How does a small helical protein hold on to a surface of strand and loop, where greasy leucines and valines lie among acidic side chains and backbone groups? It has to cover the hydrocarbon without leaving the polar atoms stranded. Our target is a bacterial iron-binding zinc finger CDGSH type domain-containing protein, and our binder is a 64-residue minibinder. Nothing here is measured: every structure and every effect on binding comes from a model.

The target sequence: MNKITIAKNGPYLITGKTKLVGVINSPGKDGVMQQNTVKTFETQDNYSLCRCGHSKNKPFCDGSHSTAHFDGTETANKAPYLDRVQVEQGDGFELLDDNRCAFGRFCHRKHGVEVWTLTEKSSNPSNKAEAIIGASACPSGRLTALVDSNLVEDEYEAVICVVEDPEKGVSAGLYVRGDVALDSAETGDYEQRNRLALCRCGASANKPFCDGSHVSIGFKDKS

The starting binder: MNALRYLQSLTPDEREQFRAEIRRIKANGGLSIAQRRAAAVAVQLKLGKVNPAEAEFIAEQYFR

The predicted pose of the binder on its target:
Amino acid sequence: MNKITIAKNGPYLITGKTKLVGVINSPGKDGVMQQNTVKTFETQDNYSLCRCGHSKNKPFCDGSHSTAHFDGTETANKAPYLDRVQVEQGDGFELLDDNRCAFGRFCHRKHGVEVWTLTEKSSNPSNKAEAIIGASACPSGRLTALVDSNLVEDEYEAVICVVEDPEKGVSAGLYVRGDVALDSAETGDYEQRNRLALCRCGASANKPFCDGSHVSIGFKDKS
Amino acid sequence: MNALRYLQSLTPDEREQFRAEIRRIKANGGLSIAQRRAAAVAVQLKLGKVNPAEAEFIAEQYFR
Repeated sequence: MNKITIAKNGPYLITGKTKLVGVINSPGKDGVMQQNTVKTFETQDNYSLCRCGHSKNKPFCDGSHSTAHFDGTETANKAPYLDRVQVEQGDGFELLDDNRCAFGRFCHRKHGVEVWTLTEKSSNPSNKAEAIIGASACPSGRLTALVDSNLVEDEYEAVICVVEDPEKGVSAGLYVRGDVALDSAETGDYEQRNRLALCRCGASANKPFCDGSHVSIGFKDKS
Repeated sequence: MNALRYLQSLTPDEREQFRAEIRRIKANGGLSIAQRRAAAVAVQLKLGKVNPAEAEFIAEQYFR
């Protein structure tokens, strides 16, 4: 079973031989963000990932959380996604939005049009299709399209992505995809999601989830 | 009960009617958030499937 266990004031403990890859987010020629896998990490079956942002061997934990006196207190709302979302009504579909943004910018579509604008103008079938694609592309799972009462989700193999964001000049968090459980030694189990984004910079105000603080603090994987 | 479960409880015709009403409420620029929620609750109670407390929770998901 692919699983992430959050240690109190410590790392993410990964079990179940969960695949770990390095990815780069960058805009494509039409301005839409693309994610490219640039490496596959060789790991033990079980390994530890830095959550505090201070490891000298990122993305892996090296114990720096202790010497940095990392405060990993988890404050994120644990209610199920479907109970936390705001609903934006489109034409024959809904855009669900829990506001848990990892600043991936995949919701910015061709010609800079955002999924919310596309949802408002979704009586046009091209806009509707693009809104659904943009919602599904959101790496944090913030945005999901609901079409004819069915959630639109892409299928993923279980994987943890270590993210770089050269357009913003920073390293980003961890994107988790597919069938990966998330629980905490401190707060218990989180809802299992098909997409989520975890903080690895140490600065999120919504731990364990990324909130874009990695941009604000200029987080770099290489210390 | 949340918005997804409510939509699933409706027939296709009821779902289309509910969606149209939500768009109509959203388009009315003169309504406060509280007025939008009250209108959304009224639509749900007319269509059925939910009690007033459930209708309030769902209305809050649409209008915050």

Each mutant is compared with the parent, the best design up to that point.

Q: The binder's Gln8 hydrogen-bonds to the backbone of the target's Ser149, while its Arg19 rests on Gln89 and Gly92 and forms a salt bridge with Glu94. What is the binding consequence of glutamine 8 to methionine with arginine 19 to lysine?

A: Reduced binding is predicted, and the model cannot place the mutant with confidence. Methionine lacks glutamine's hydrogen-bonding amide, and lysine keeps the charge but has less reach than arginine. Either could matter.

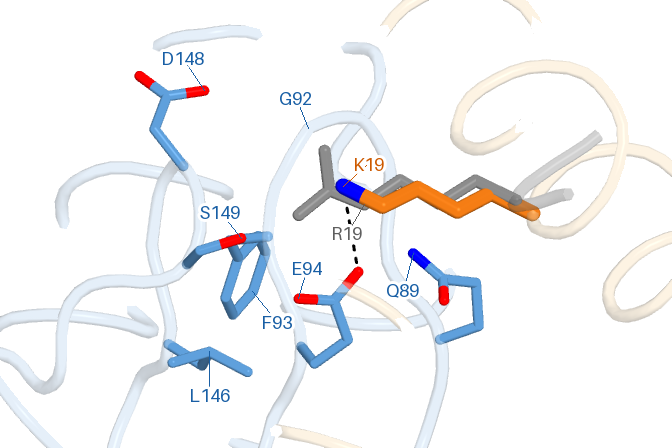
Arginine 19 to lysine near the target's Gln89, Gly92 and Glu94, with the old side chain gray, the new one orange and target residues blue. These views use one predicted model apiece and draw its polar contacts as dashes; the text follows the consensus of the predictions, so the two can differ.

Q: The binder's Arg23 hydrogen-bonds to the backbone of the target's Gly90. Verdict on arginine 23 to tyrosine, together with arginine 19 to lysine?

A: Detrimental, by prediction, again with no reliable pose. Lys19 is common to both mutants, which makes it a suspect, but a stiff tyrosine may also fit poorly against the target's loop.

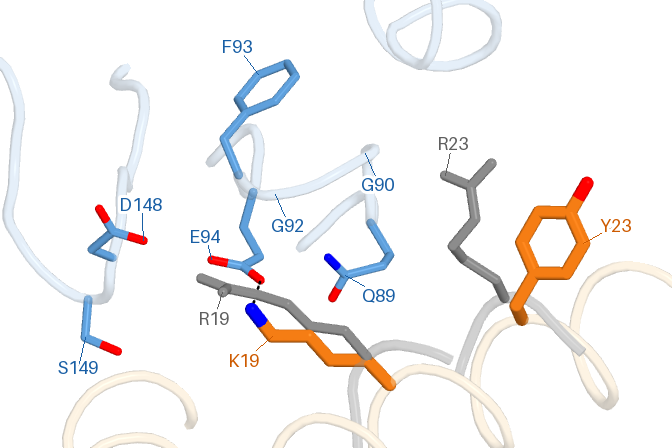
Arginine 19 to lysine and arginine 23 to tyrosine, with the target's Gln89, Gly90, Gly92 and Glu94.

Q: The binder's Leu7 lies against the target's Glu94. If we built leucine 7 to serine with arginine 23 to tyrosine, would it beat the parent?

A: Probably not; it is predicted to fall far short, and its placement is uncertain. Serine is likely too small to supply leucine's packing, though Tyr23 may share the blame.

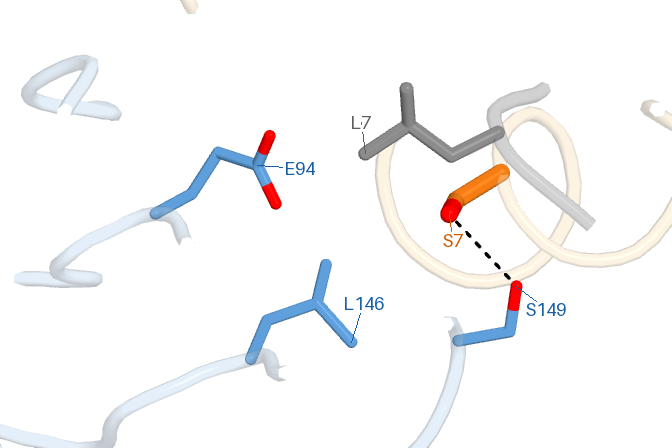
Leucine 7 to serine, with the target's Glu94, Leu146 and Ser149.

Q: The binder's Asn2 touches the target's Leu82 and hydrogen-bonds to Asp83, on which the binder's Phe57 also rests. Does asparagine 2 to serine with phenylalanine 57 to histidine weaken the interaction?

A: Yes, the model predicts a weaker interaction and settles on no pose. Serine may not reach Asp83, and histidine offers a smaller, more polar ring, so this target helix could lose both partners at once.

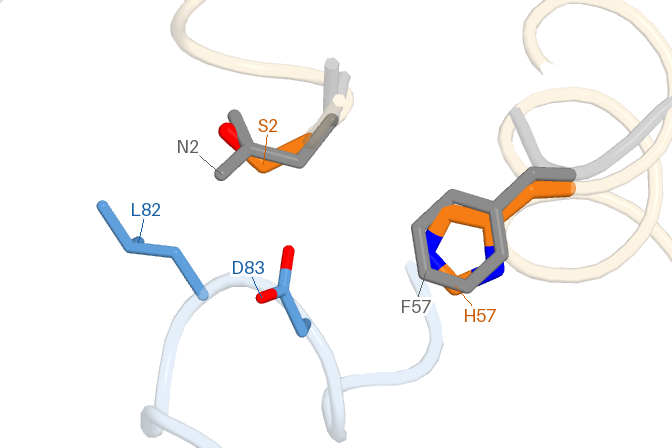
Asparagine 2 to serine and phenylalanine 57 to histidine, beside the target's Leu82 and Asp83.

Q: Take the binder's Arg23, bonded to the Gly90 backbone, and Phe57, lying on Asp83. How would you sum up arginine 23 to lysine with phenylalanine 57 to methionine?

A: Predicted binding is essentially unaltered, so the parent stays. Lys23 now leans on the target's Gln89, Met57 makes no lasting contact, and the binder's Arg64 gains a hydrogen bond to the backbone of the target's Arg84. The new contacts may offset the old ones.

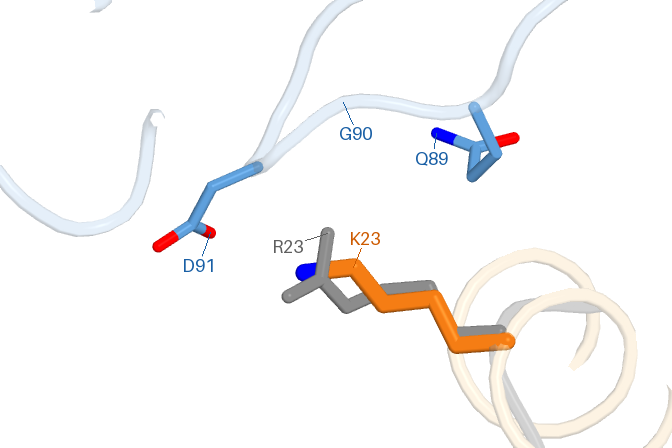
Arginine 23 to lysine, with the target's Gln89, Gly90 and Asp91.

Q: The binder's Leu4 sits among the target's Leu82, Leu146 and Leu151, and Arg19 pairs with Glu94. Your verdict on leucine 4 to isoleucine with arginine 19 to leucine?

A: Detrimental in the model. Ile4 stays among leucines, trading Leu151 for Leu96, and the binder's Gln8 adds packing on Ser149. Leu19 touches Gln89 and bonds to it through its own backbone, but cannot form the salt bridge; the binder's Lys26 also loses its bridge to Glu88. The missing charge at 19 is a plausible cause.

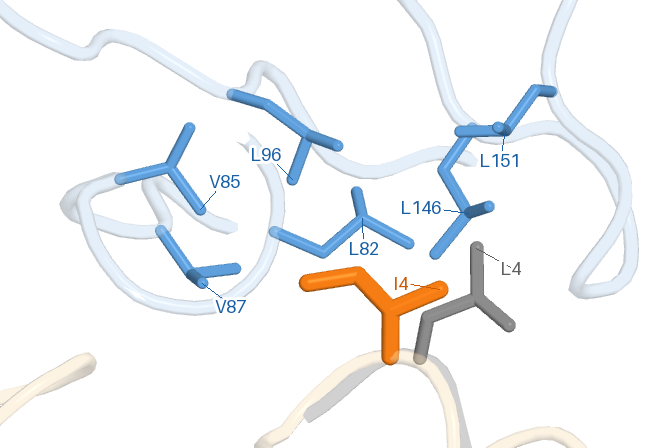
Leucine 4 to isoleucine, with the target's Leu82, Leu96, Leu146 and Leu151.

Q: The binder's Gln61 hydrogen-bonds to the backbone of the target's Leu82 and Val85, and pairs backbone to backbone with Val87. Would glutamine 61 to arginine, with leucine 4 to lysine in the leucine patch, outdo the parent?

A: Probably not; the prediction is far worse, with no trustworthy pose. Lysine would put a charge among hydrocarbons, and arginine may be too long to reproduce glutamine's bonds.

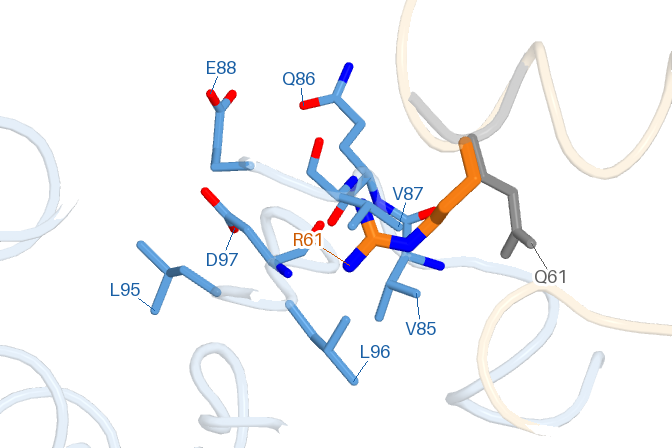
Glutamine 61 to arginine, overlaid on the parent's pose near the target's Val85, Gln86 and Val87.

Q: The binder's Ile22 touches the target's Gln89, while Asn28, in a loop, has no regular partner on the target. Does isoleucine 22 to valine with asparagine 28 to aspartate weaken the interaction?

A: No, it is predicted to tighten, and this mutant becomes the parent. Val22 still touches Gln89 and Asp28 remains unengaged, so the contacts do not explain the gain.

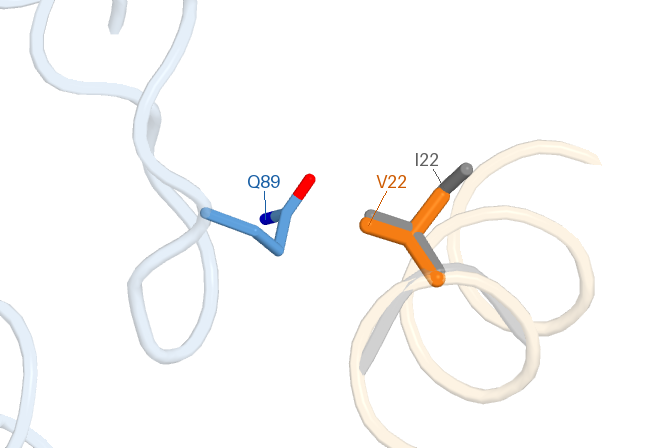
Isoleucine 22 to valine, beside the target's Gln89.

Q: The binder's Ala3 grazes the target's Val87, and Phe57 covers Asp83. What follows from alanine 3 to serine with phenylalanine 57 to valine?

A: Greatly reduced binding is predicted. Ser3 only brushes Val87 and Leu96, Val57 loses Asp83, and the binder's Leu4 picks up Ser149. Met57 also lost Asp83 without a net cost, so that loss may not be the whole story. Valine suits helices poorly, and serine brings a hydroxyl near greasy residues.

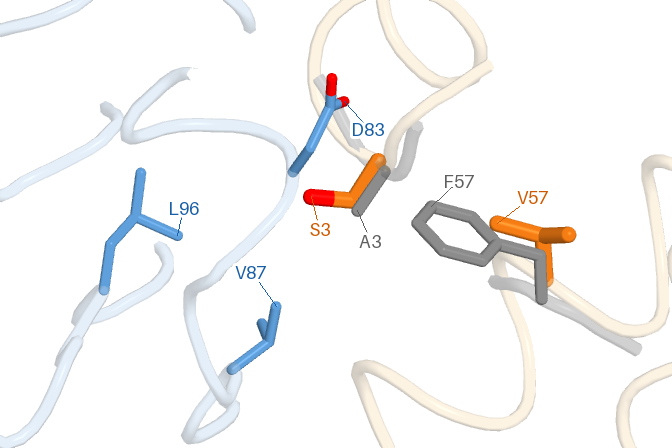
Alanine 3 to serine and phenylalanine 57 to valine, with the target's Asp83, Val87 and Leu96.

Q: The binder's terminal Arg64 lies along the target's Gln86. Verdict on arginine 64 to leucine, with phenylalanine 57 to methionine over Asp83?

A: Strongly detrimental, says the model, which finds no convincing pose. Met57 was tolerated earlier, when Arg64 made an extra backbone hydrogen bond. Leucine's side chain cannot do that, so suspicion falls on position 64 or on the combination.

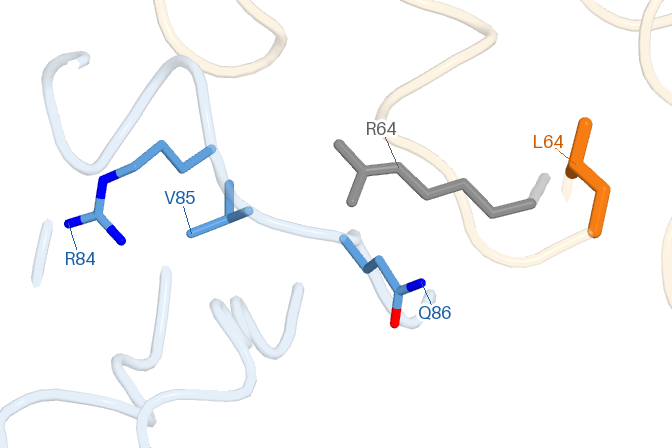
Arginine 64 to leucine, overlaid on the parent's pose beside the target's Arg84, Val85 and Gln86.

Q: The binder's Gln8 and Gln61 both bond to target backbone, at Ser149 and at Leu82, Val85 and Val87 respectively. Would glutamine 8 to arginine with glutamine 61 to leucine beat the parent?

A: Probably not; it is expected to fall short. Arg8 keeps the Ser149 bond, but Leu61 retains only the main-chain pairing with Val87, and the binder's Asn2 lets go of Asp83. New contacts form, from the binder's Leu4 to Ser149, Leu7 to Leu146 and Arg19 to Asp148, but apparently cannot make up for the lost hydrogen bonds.

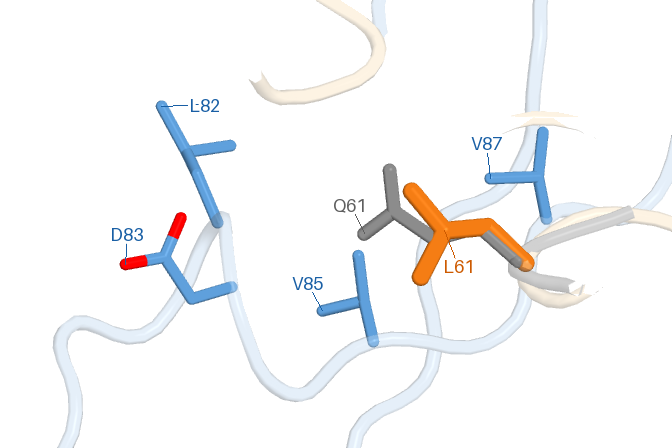
Glutamine 61 to leucine, with the target's Leu82, Asp83, Val85 and Val87.

Q: At the binder's two ends, Asn2 engages the target's Leu82 and Asp83, and Arg64 engages Gln86. Does asparagine 2 to histidine with arginine 64 to phenylalanine weaken the interaction?

A: Yes, severely in the prediction, and the pose is in doubt. Rings may be poor substitutes for these flexible polar side chains, though we cannot separate the two effects.

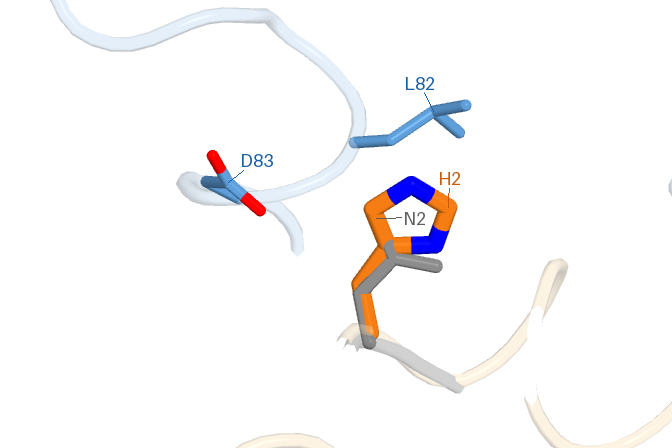
Asparagine 2 to histidine, beside the target's Leu82 and Asp83.

Q: Neither Tyr6 nor Glu60 of the binder holds a steady contact with the target. What is the consequence of tyrosine 6 to phenylalanine with glutamate 60 to lysine?

A: Enhanced binding is predicted, and both mutations are carried forward. Neither new residue engages the target, so any explanation is indirect. Perhaps the added positive charge suits this acidic surface, or the binder's helices pack better.

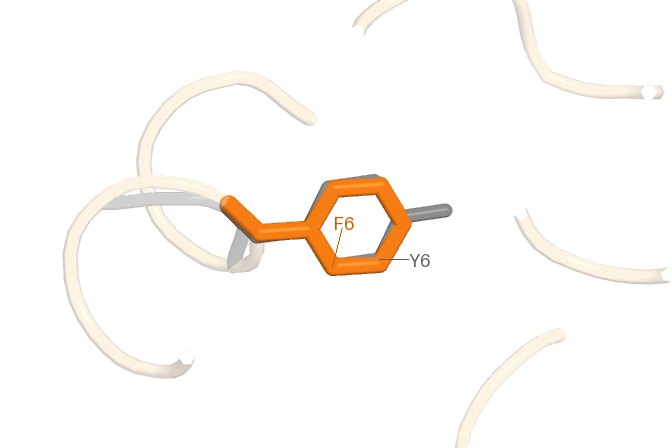
Tyrosine 6 to phenylalanine, with no target residue near enough to draw.

Q: The binder's Leu4 nestles against Leu82, Leu146 and Leu151, while its loop residue Ser32 is clear of the target. Verdict on leucine 4 to valine with serine 32 to asparagine?

A: Strongly beneficial in the model, giving us a new parent. Val4 touches Leu82, Leu96 and Leu146, Asn32 stays clear, and the binder's Arg15 now packs against Ser149 instead of hydrogen-bonding to it. A compact side chain may seat the helix better. But Ile4 touched the same leucines in a mutant that lost ground, and Asn32 could be helping the fold, so valine cannot take sole credit.

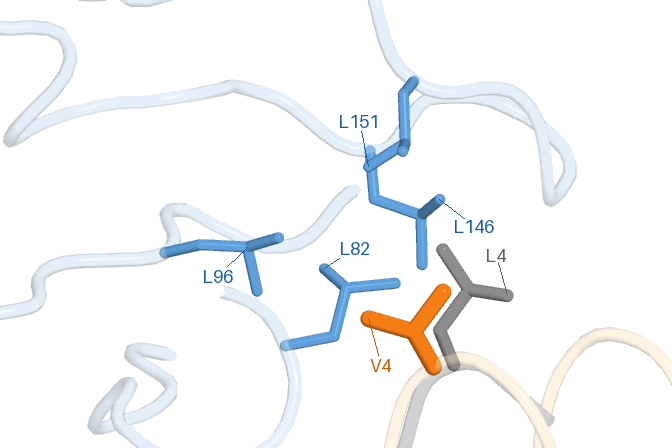
Leucine 4 to valine, among the target's Leu82, Leu96, Leu146 and Leu151.

Q: The binder's Arg15 rests on the target's Ser149, and Lys26 forms a salt bridge with Glu88. If we built arginine 15 to tyrosine with lysine 26 to proline, would it beat the parent?

A: Probably not; predicted binding is weaker. Yet Tyr15 touches Glu94, Asp148 and Ser149, hydrogen-bonding to Glu94 and the Ser149 backbone, and the binder's Arg19 gains a bond to the Gly92 backbone. Pro26 loses Glu88 and may distort its helix. More contacts need not mean a better design.

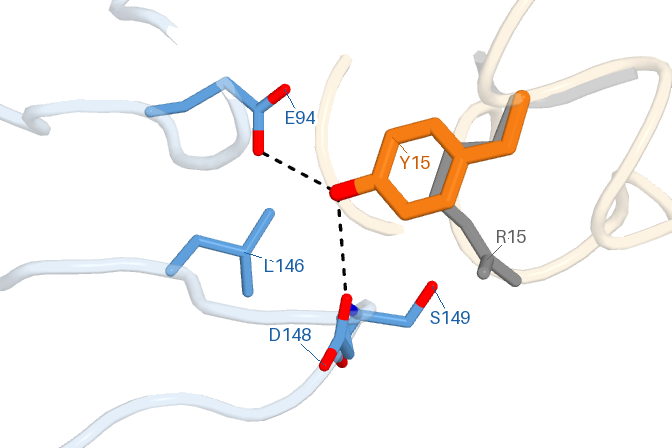
Arginine 15 to tyrosine, with the target's Glu94, Asp148 and Ser149.

Q: The binder's Glu16 just skims the target's Gly92, and Lys26 pairs with Glu88. Does glutamate 16 to aspartate with lysine 26 to glutamate weaken the interaction?

A: No, it is predicted to be essentially unaffected, and we keep the parent. Asp16 loses touch with the target and Glu26 only grazes Gln89. The salt bridge thus looks dispensable, which suggests that its loss was not the main trouble with Pro26.

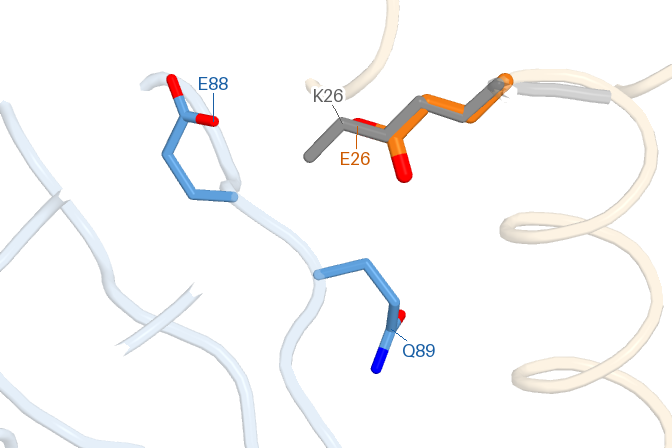
Lysine 26 to glutamate, near the target's Glu88 and Gln89.

Q: Arg36 and Leu47, in the binder's third helix, have no consistent contact with the target. What do you make of arginine 36 to lysine with leucine 47 to phenylalanine?

A: Predicted binding is about the same, and the parent stands. Both residues remain off the interface and keep their character, one positive and one hydrophobic.

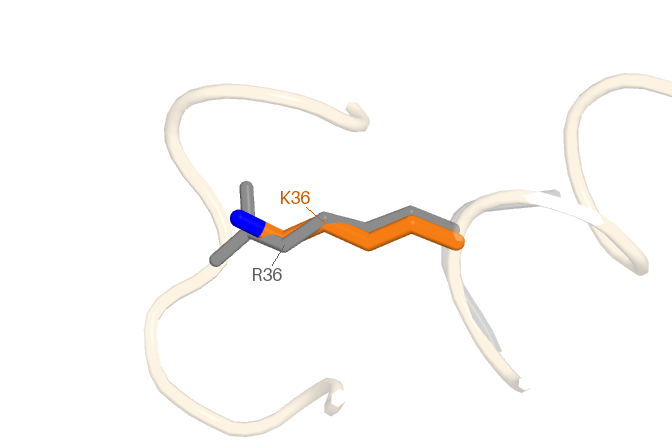
Arginine 36 to lysine, with no target residue within drawing range.

The best design overall carries Val4, Phe6, Val22, Asp28, Asn32 and Lys60. It is predicted to bind far better than the starting binder, with a confidently modelled interface.

Its sequence: MNAVRFLQSLTPDEREQFRAEVRRIKADGGLNIAQRRAAAVAVQLKLGKVNPAEAEFIAKQYFR

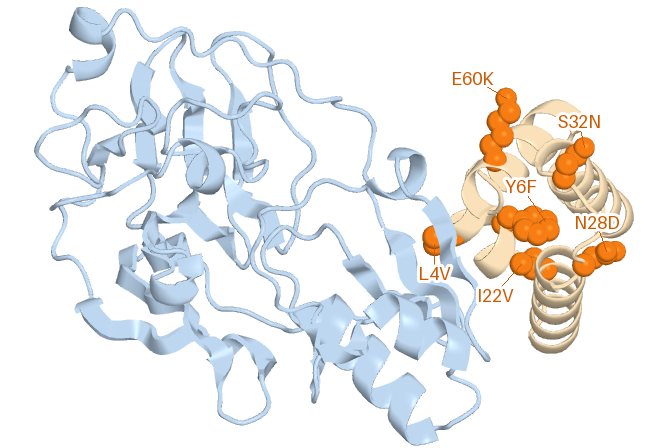
The final complex, with the target pale blue, the binder pale orange and the side chains that differ from the start as orange spheres.

So what does this target want? With every mutation made as part of a pair, the lessons are inferences. The predictions favor a compact hydrophobic residue at binder position 4, against the target's Leu82, Leu96 and Leu146, with Leu7 alongside on Glu94 and Leu146. Around that patch they favor polar partners: Asn2 for Asp83, a hydrogen-bond donor at 8 for the Ser149 backbone, Arg19 for Glu94, Gln61 for the backbone of Leu82 and Val85, and Arg64 along Gln86. The binder's Arg15, Val22, Phe57 and Tyr62 add packing on Ser149, Gln89, Asp83 and Val87 respectively. Position 23 appears to accept arginine or lysine, and the charge at 26 seems negotiable.

The predictions argue against a charge at 4, serine at 7, tyrosine at 23, proline at 26, histidine or valine at 57, and replacing the polar side chains at 2, 19, 61 or 64. They also favor looking beyond the interface, since every improved mutant includes a change that makes no steady contact with the target.